The target is the S-protein homolog from Ceratodon purpureus.

Target sequence: MATPFRSWALLMLAVAMVIPQDVVAPQPKMSVRLLNHLPGKLTVHCKASVDKVDLGEQFVEAGKDYYFSFYVNNWGTSVYWCKFKFGSMWNSFDVWTGPGFSGPCQHCFWAVEMDGFYRAEEGREPTSFQKPWLH

Starting minibinder: QSLFARYRRLARRLDDDDNNDNDDDEQAEELAVVLYEVKLARGGTGPPQTPAQRAAMEAYQRRQQ

Modelled complex:
Amino acid sequence: MATPFRSWALLMLAVAMVIPQDVVAPQPKMSVRLLNHLPGKLTVHCKASVDKVDLGEQFVEAGKDYYFSFYVNNWGTSVYWCKFKFGSMWNSFDVWTGPGFSGPCQHCFWAVEMDGFYRAEEGREPTSFQKPWLH
Amino acid sequence: QSLFARYRRLARRLDDDDNNDNDDDEQAEELAVVLYEVKLARGGTGPPQTPAQRAAMEAYQRRQQ
Repeated sequence: MATPFRSWALLMLAVAMVIPQDVVAPQPKMSVRLLNHLPGKLTVHCKASVDKVDLGEQFVEAGKDYYFSFYVNNWGTSVYWCKFKFGSMWNSFDVWTGPGFSGPCQHCFWAVEMDGFYRAEEGREPTSFQKPWLH
Repeated sequence: QSLFARYRRLARRLDDDDNNDNDDDEQAEELAVVLYEVKLARGGTGPPQTPAQRAAMEAYQRRQQ
């Protein structure tokens, strides 16, 4: 007599392959990349003041980029601000905002151009204008 | 005013100068409350998992008293 429980054994094996829901996986790692398309050295200083993170002043040479990554908690409330300076031009704004603030990208790619700042999700061309320079 | 507007105002003040005095502590407290309000607005129900999250929860609870 064939046993009816062969179907149940296969079902139990399929269930056993499911990752336990009680195990807390690390939160996803997010990133910012700032590409300097200016004809000279860009000064950038980024902070996540709420999280008491200060990444320090950075000097990005023409054609180079500055990259940093970080974890976002289960609340999605991390925000990174950057101050930019090139000669007499400057601006300061958030370059990354968490999903709690409806952030537009997970791996945010910024291009710093002479006419302002452009953004895309990493892996795409940063053709979306976001901010001008201030003088 | 929106939560983003409150956040931007508070974060800008913390970024302007040195944050070494008691005014910075009050601003940090208010910003922590705003972050917890964002959690609530987005339907977050998980417990705090970091010191910053615990501080936000505690700041919000102090505001309710």

All structures and binding outcomes here come from computational prediction, not from laboratory measurement.

The first design combines K39Y, R42N and Q53E, and its predicted affinity falls relative to the starting binder. Originally, binder Lys39 rests against target Trp75, Arg42 lies on target Gly100, and Gln53 hydrogen-bonds to target Asn73 and Asn74 while touching Asn73 and Trp75. The variant cannot be placed reliably on the target, and no single substitution can be blamed. The starting binder remains the template, the best design so far.

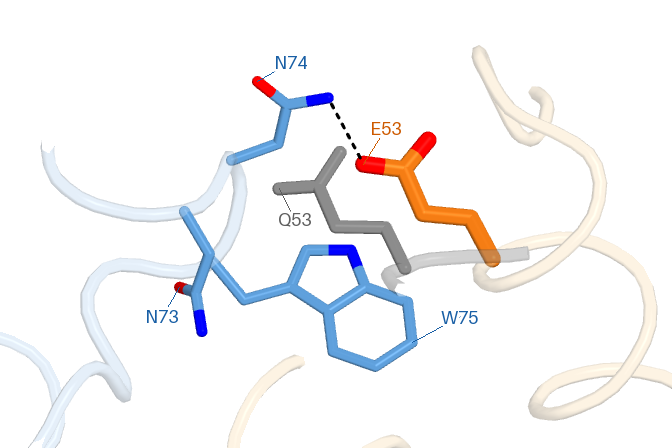
Q53E beside target Asn73, Asn74 and Trp75, with the old side chain gray, the new one orange and target residues blue. Dashes in these pictures mark polar contacts in a single prediction; only those that persist from model to model count as bonds in the text.

The computed verdict on F4E with R12F is improved binding. In the first helix, position 4 gives up its contact with target Phe101, while Phe12 settles against target Trp81 and Ser92, where arginine had no lasting contact. An aromatic ring suits a tryptophan surface and may outweigh the loss, though neither substitution is tested alone. Both enter the template.

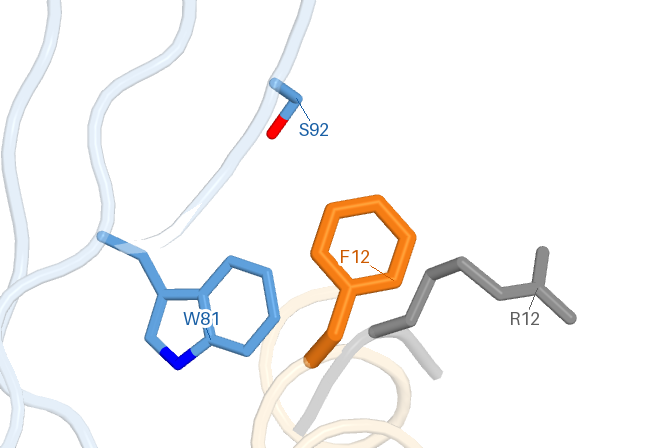
R12F with target Trp81 and Ser92.

A11V, F12R and D17E together also put the design in the improved class for predicted affinity. Binder Ala11 only grazed target Val50 and Trp81, whereas the larger valine packs against Trp81. The restored Arg12 now lies on that ring too, and loop position 17 makes no consistent contact before or after. Elsewhere, binder Glu4 gains hydrogen bonds to target Ser102, binder Arg42 gains one to the backbone of target Thr97, and binder Tyr7 leaves Val50. Better filling around Trp81 may help, but the credit cannot be divided. All three are carried forward.

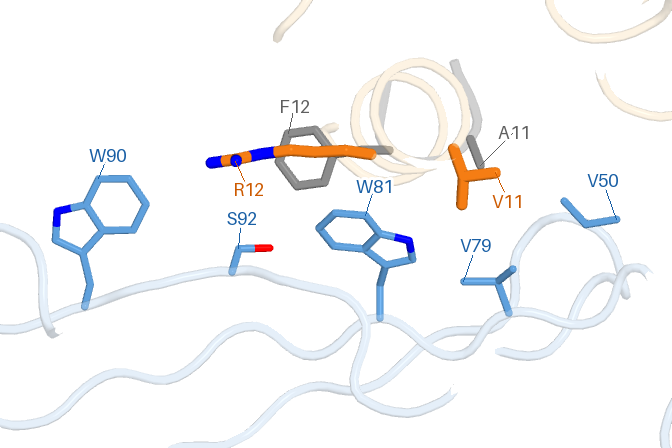
F12R and A11V with target Val50, Val79, Trp81, Trp90 and Ser92.

For the R42L variant, predicted affinity rises sharply. Arg42, in the second helix, hydrogen-bonded to the backbone of target Gly76 and Thr97 and touched Phe101. Leucine instead nestles against target Thr77, Gly100 and Phe101, suggesting that a compact hydrophobic group fits here better than a long, charged one. Binder Leu35 also reaches target Trp75, and binder Thr50 gains a hydrogen bond to the backbone of target Val50 and a contact with Asp51, although Glu4 loses its bonds to Ser102. This design becomes the template.

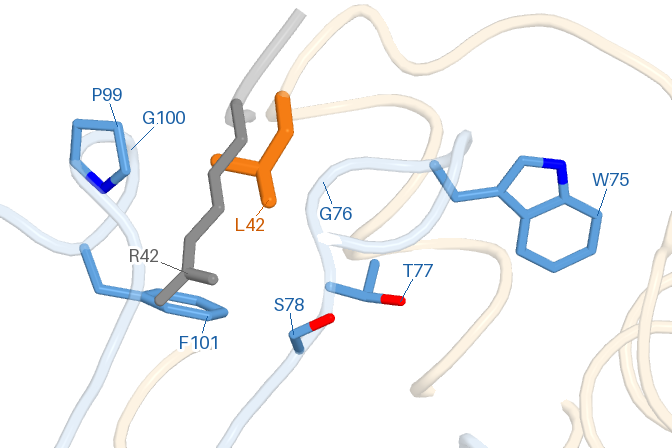
R42L with target Trp75, Gly76, Thr77, Ser78, Pro99, Gly100 and Phe101.

The verdict on L35T with Q53E is greatly reduced predicted binding. In the template, Leu35 of the second helix spans target Val50, Trp75 and Thr77, while Gln53 of the third hydrogen-bonds to target Asn74 and leans on Trp75. Threonine offers less nonpolar surface and glutamate adds a charge, so either could explain why no dependable binding position emerges. The template is kept.

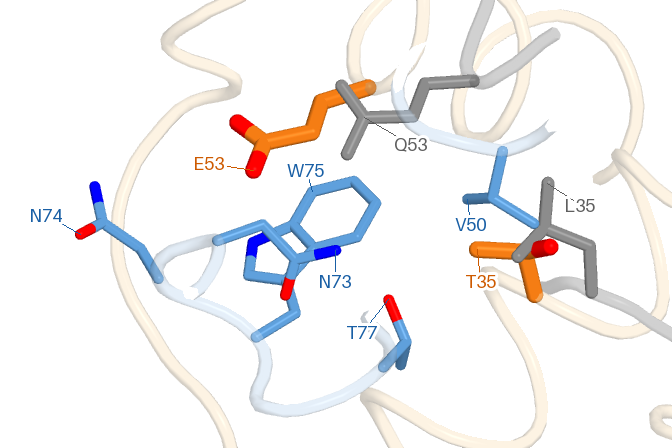
L35T and Q53E with target Val50, Asn73, Asn74, Trp75 and Thr77.

Q53E alone leaves predicted affinity severely compromised. The contacts of binder Gln53 with target Asn74 and Trp75 give way to an uncertain complex. Glutamate has nearly the same shape as glutamine, but its side chain cannot ordinarily donate a hydrogen bond, and its charge is costly to shield from water. The site therefore appears to prefer the neutral amide, and Gln53 stays.

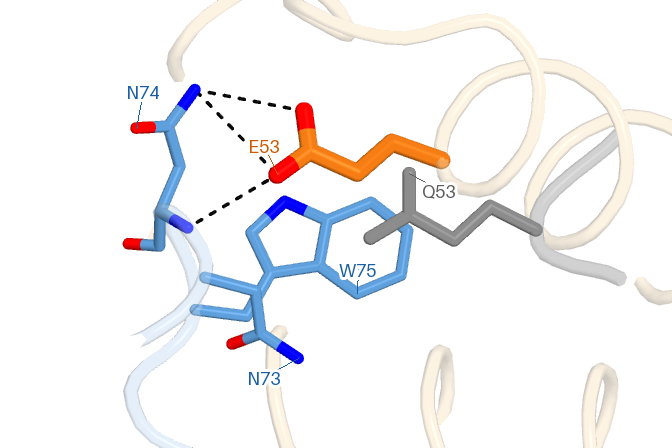
Q53E with target Asn73, Asn74 and Trp75.

With K39Y alone, predicted affinity drops far below that of the template. Binder Lys39 lies against target Trp75, and with tyrosine there the binder finds no convincing placement. Lysine can drape its flexible chain over an indole ring and offer it a positive charge, while a rigid, bulky tyrosine may not fit the same space. Lys39 is retained.

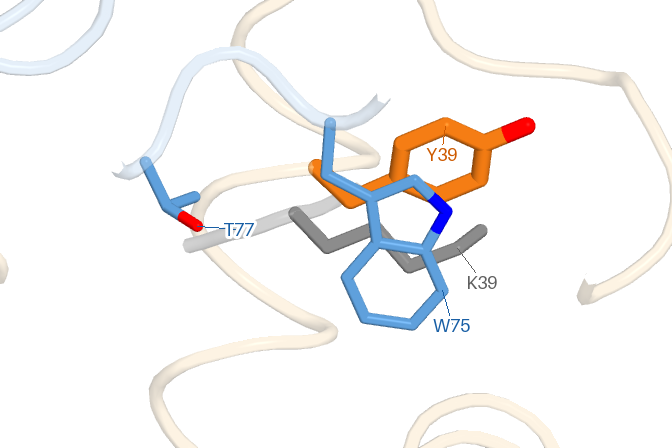
K39Y with target Trp75 and Thr77.

Combining L35T, K39Y and Q53E brings a computed verdict of much weaker binding. All three original binder side chains touch target Trp75, and the variant has no trustworthy arrangement on the target. K39Y and Q53E are each damaging alone, so this says little about Thr35. None is adopted.

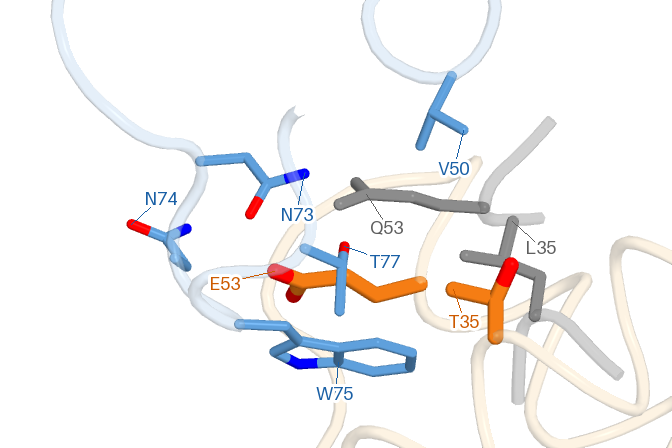
L35T and Q53E with target Val50, Asn73, Asn74, Trp75 and Thr77.

Predicted affinity for R12K is heavily compromised. In the current template, binder Arg12 packs against target Trp81 and Ser92 and hydrogen-bonds to Ser92. Lysine keeps the charge but holds no stable contact, and the contacts that binder Leu35 and Thr50 gained with R42L disappear. Since both arginine and phenylalanine can lie against Trp81, a flat group may matter more than charge. Arginine stays.

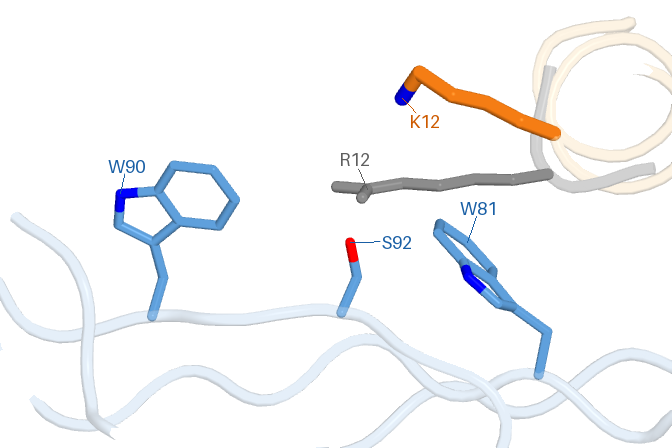
R12K with target Trp81, Trp90 and Ser92.

For the A56S variant, predicted affinity falls steeply. Ala56, in the third helix, sets its methyl group against target Trp75, and the serine variant cannot be positioned with confidence. A hydroxyl may be poorly satisfied against the ring, and serine also favors helices less than alanine does. The template is unchanged.

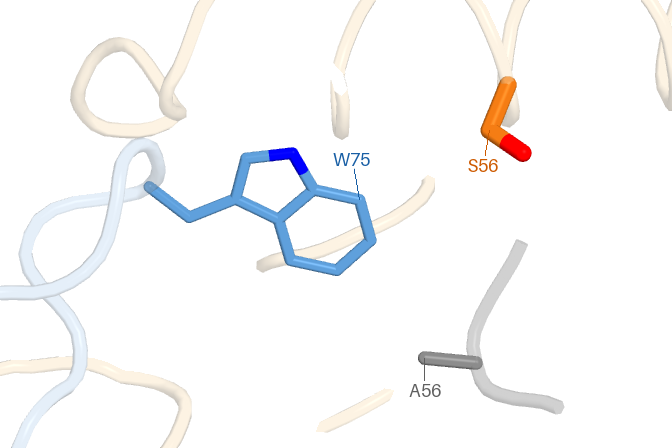
A56S beside target Trp75, with the variant superimposed on the earlier design's pose.

The computed verdict on L14M, L42F and M57P is strongly reduced binding. Binder Leu14 touches target Ser49, Leu42 fills the site by target Thr77, Gly100 and Phe101, and Met57 only brushes target Trp75. No reliable complex remains. Proline could disrupt the third helix and phenylalanine could crowd the site at 42, but their effects are not separated from that of Met14. All three are set aside.

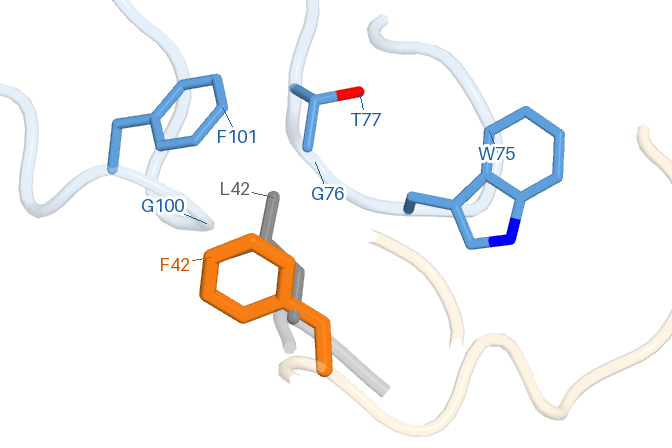
L42F with target Trp75, Gly76, Thr77, Gly100 and Phe101.

L42W leaves predicted affinity badly compromised. Tryptophan keeps the leucine's target partners and adds Gly76 and Gly98, while binder Val11 gains target Val79. However, binder Leu35 loses Trp75, and binder Thr50 loses target Val50 and Asp51. The large ring seems to shift the binder, so that extra local contact costs fit elsewhere. Leu42 remains.

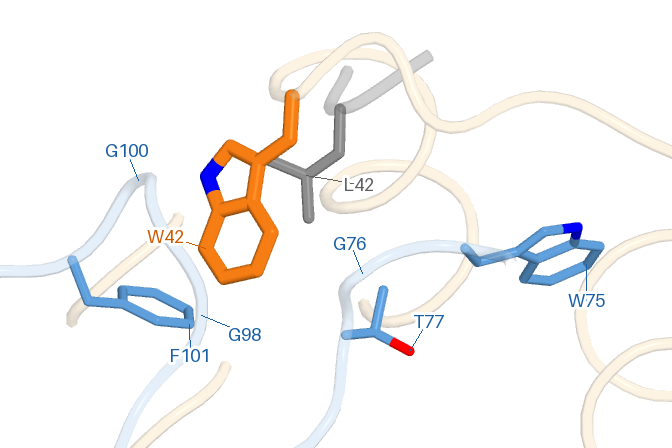
L42W with target Trp75, Gly76, Thr77, Gly98, Gly100 and Phe101.

For the variant carrying L14Y, L35Y and Q53N, predicted affinity is far lower. Tyrosines replace the binder leucines that meet target Ser49 and the patch of Val50, Trp75 and Thr77, and asparagine shortens the amide side chain that reaches target Asn74. Crowding or lost reach could be responsible, but the uncertain placement cannot tell us which. The template stands.

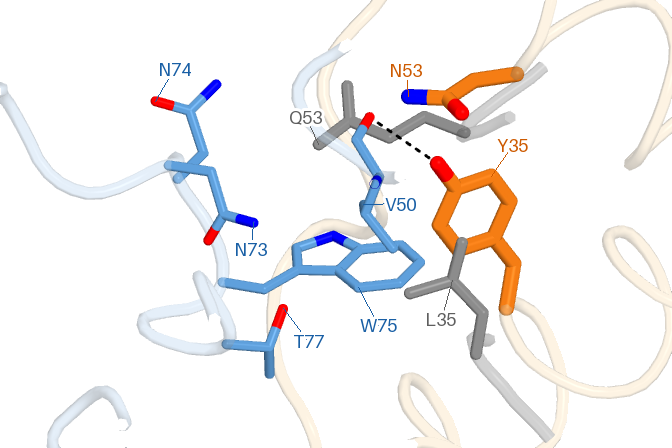
L35Y and Q53N with target Val50, Asn73, Asn74, Trp75 and Thr77.

For L35T with K39Y, the prediction is greatly weakened binding. These binder positions sit a helical turn apart, both against target Trp75 in the template, and the variant has no well-defined binding mode. Shrinking residue 35 does not appear to rescue the tyrosine, and neither substitution is kept.

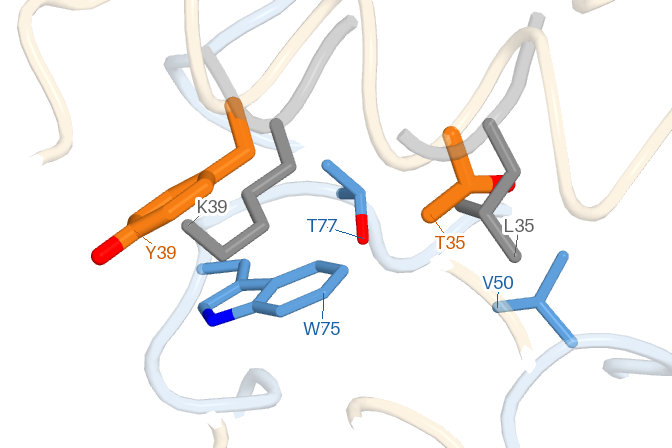
L35T and K39Y with target Val50, Trp75 and Thr77.

Pairing K39Y with Q53E also severely compromises predicted affinity. The pair alters binder contacts with target Trp75 from separate helices, along with the amide that bonds to target Asn74. As with each substitution alone, the placement is unreliable, and the template is retained.

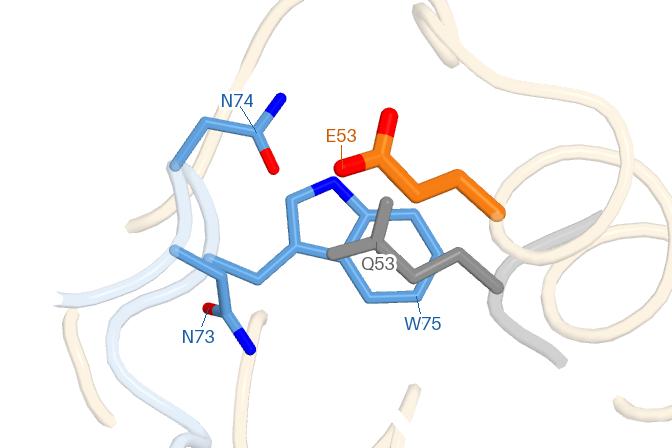
Q53E with target Asn73, Asn74 and Trp75, the variant being overlaid on the earlier design's pose.

With L14V, E17D and K39Y, predicted affinity falls by a wide margin. Valine shortens the binder side chain against target Ser49, and aspartate shortens one that only skims target His45 and Lys47. No credible complex emerges, but replacing Lys39 on target Trp75 with tyrosine has that effect alone, so the other substitutions cannot be judged. None is carried forward.

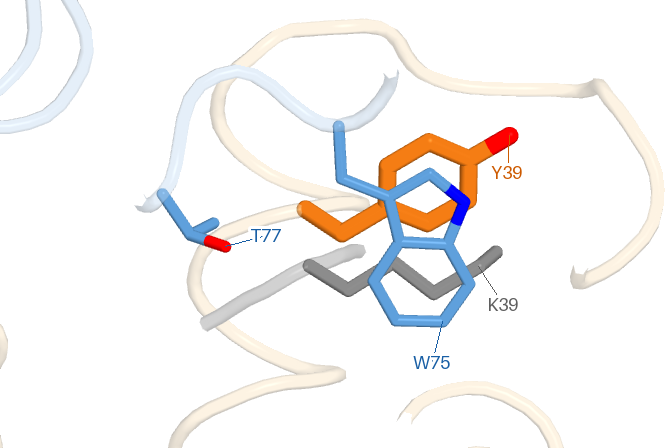
K39Y with target Trp75 and Thr77.

The best design overall is the template established by R42L, which differs from the start by F4E, A11V, D17E and R42L. Its interface is modelled with confidence, and its predicted binding is far better than that of the starting binder.

Final sequence: QSLEARYRRLVRRLDDEDNNDNDDDEQAEELAVVLYEVKLALGGTGPPQTPAQRAAMEAYQRRQQ

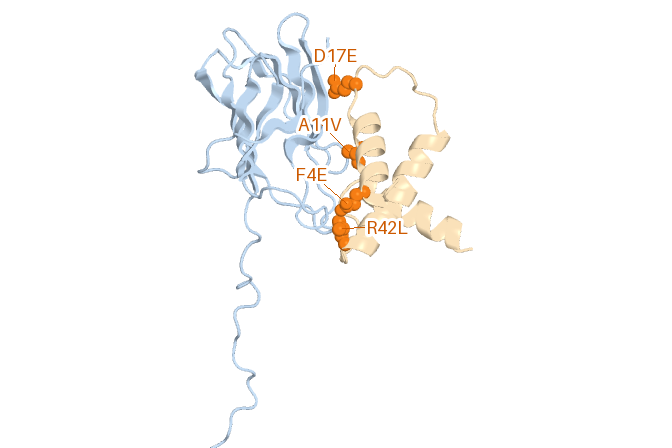
The whole final complex, with the target pale blue, the binder pale orange and side chains that differ from the start as orange spheres.

The predictions favor a binder that encloses target Trp75, here with Leu35, Tyr36, Lys39, Pro48, Gln53 and Ala56. Single substitutions support a flexible lysine at binder position 39, a neutral amide reaching target Asn74 from 53, and a small nonpolar group at 56. Position 42 does best with a medium-sized hydrophobic side chain, leucine, against target Thr77, Gly100 and Phe101.

On the first helix, the predictions favor a flat group at 12, such as arginine against target Trp81 and Ser92. The final model also has salt bridges from binder Arg8 to target Asp94 and binder Asp18 to target Lys83, and hydrogen bonds from binder Asp15 to target Ser49, though these are never tested by substitution. Leucine at 35 is the prudent choice, with the caveat that it is never changed alone. The computed outcomes argue against lysine at 12, tyrosine at 39, tryptophan at 42, glutamate at 53 and serine at 56.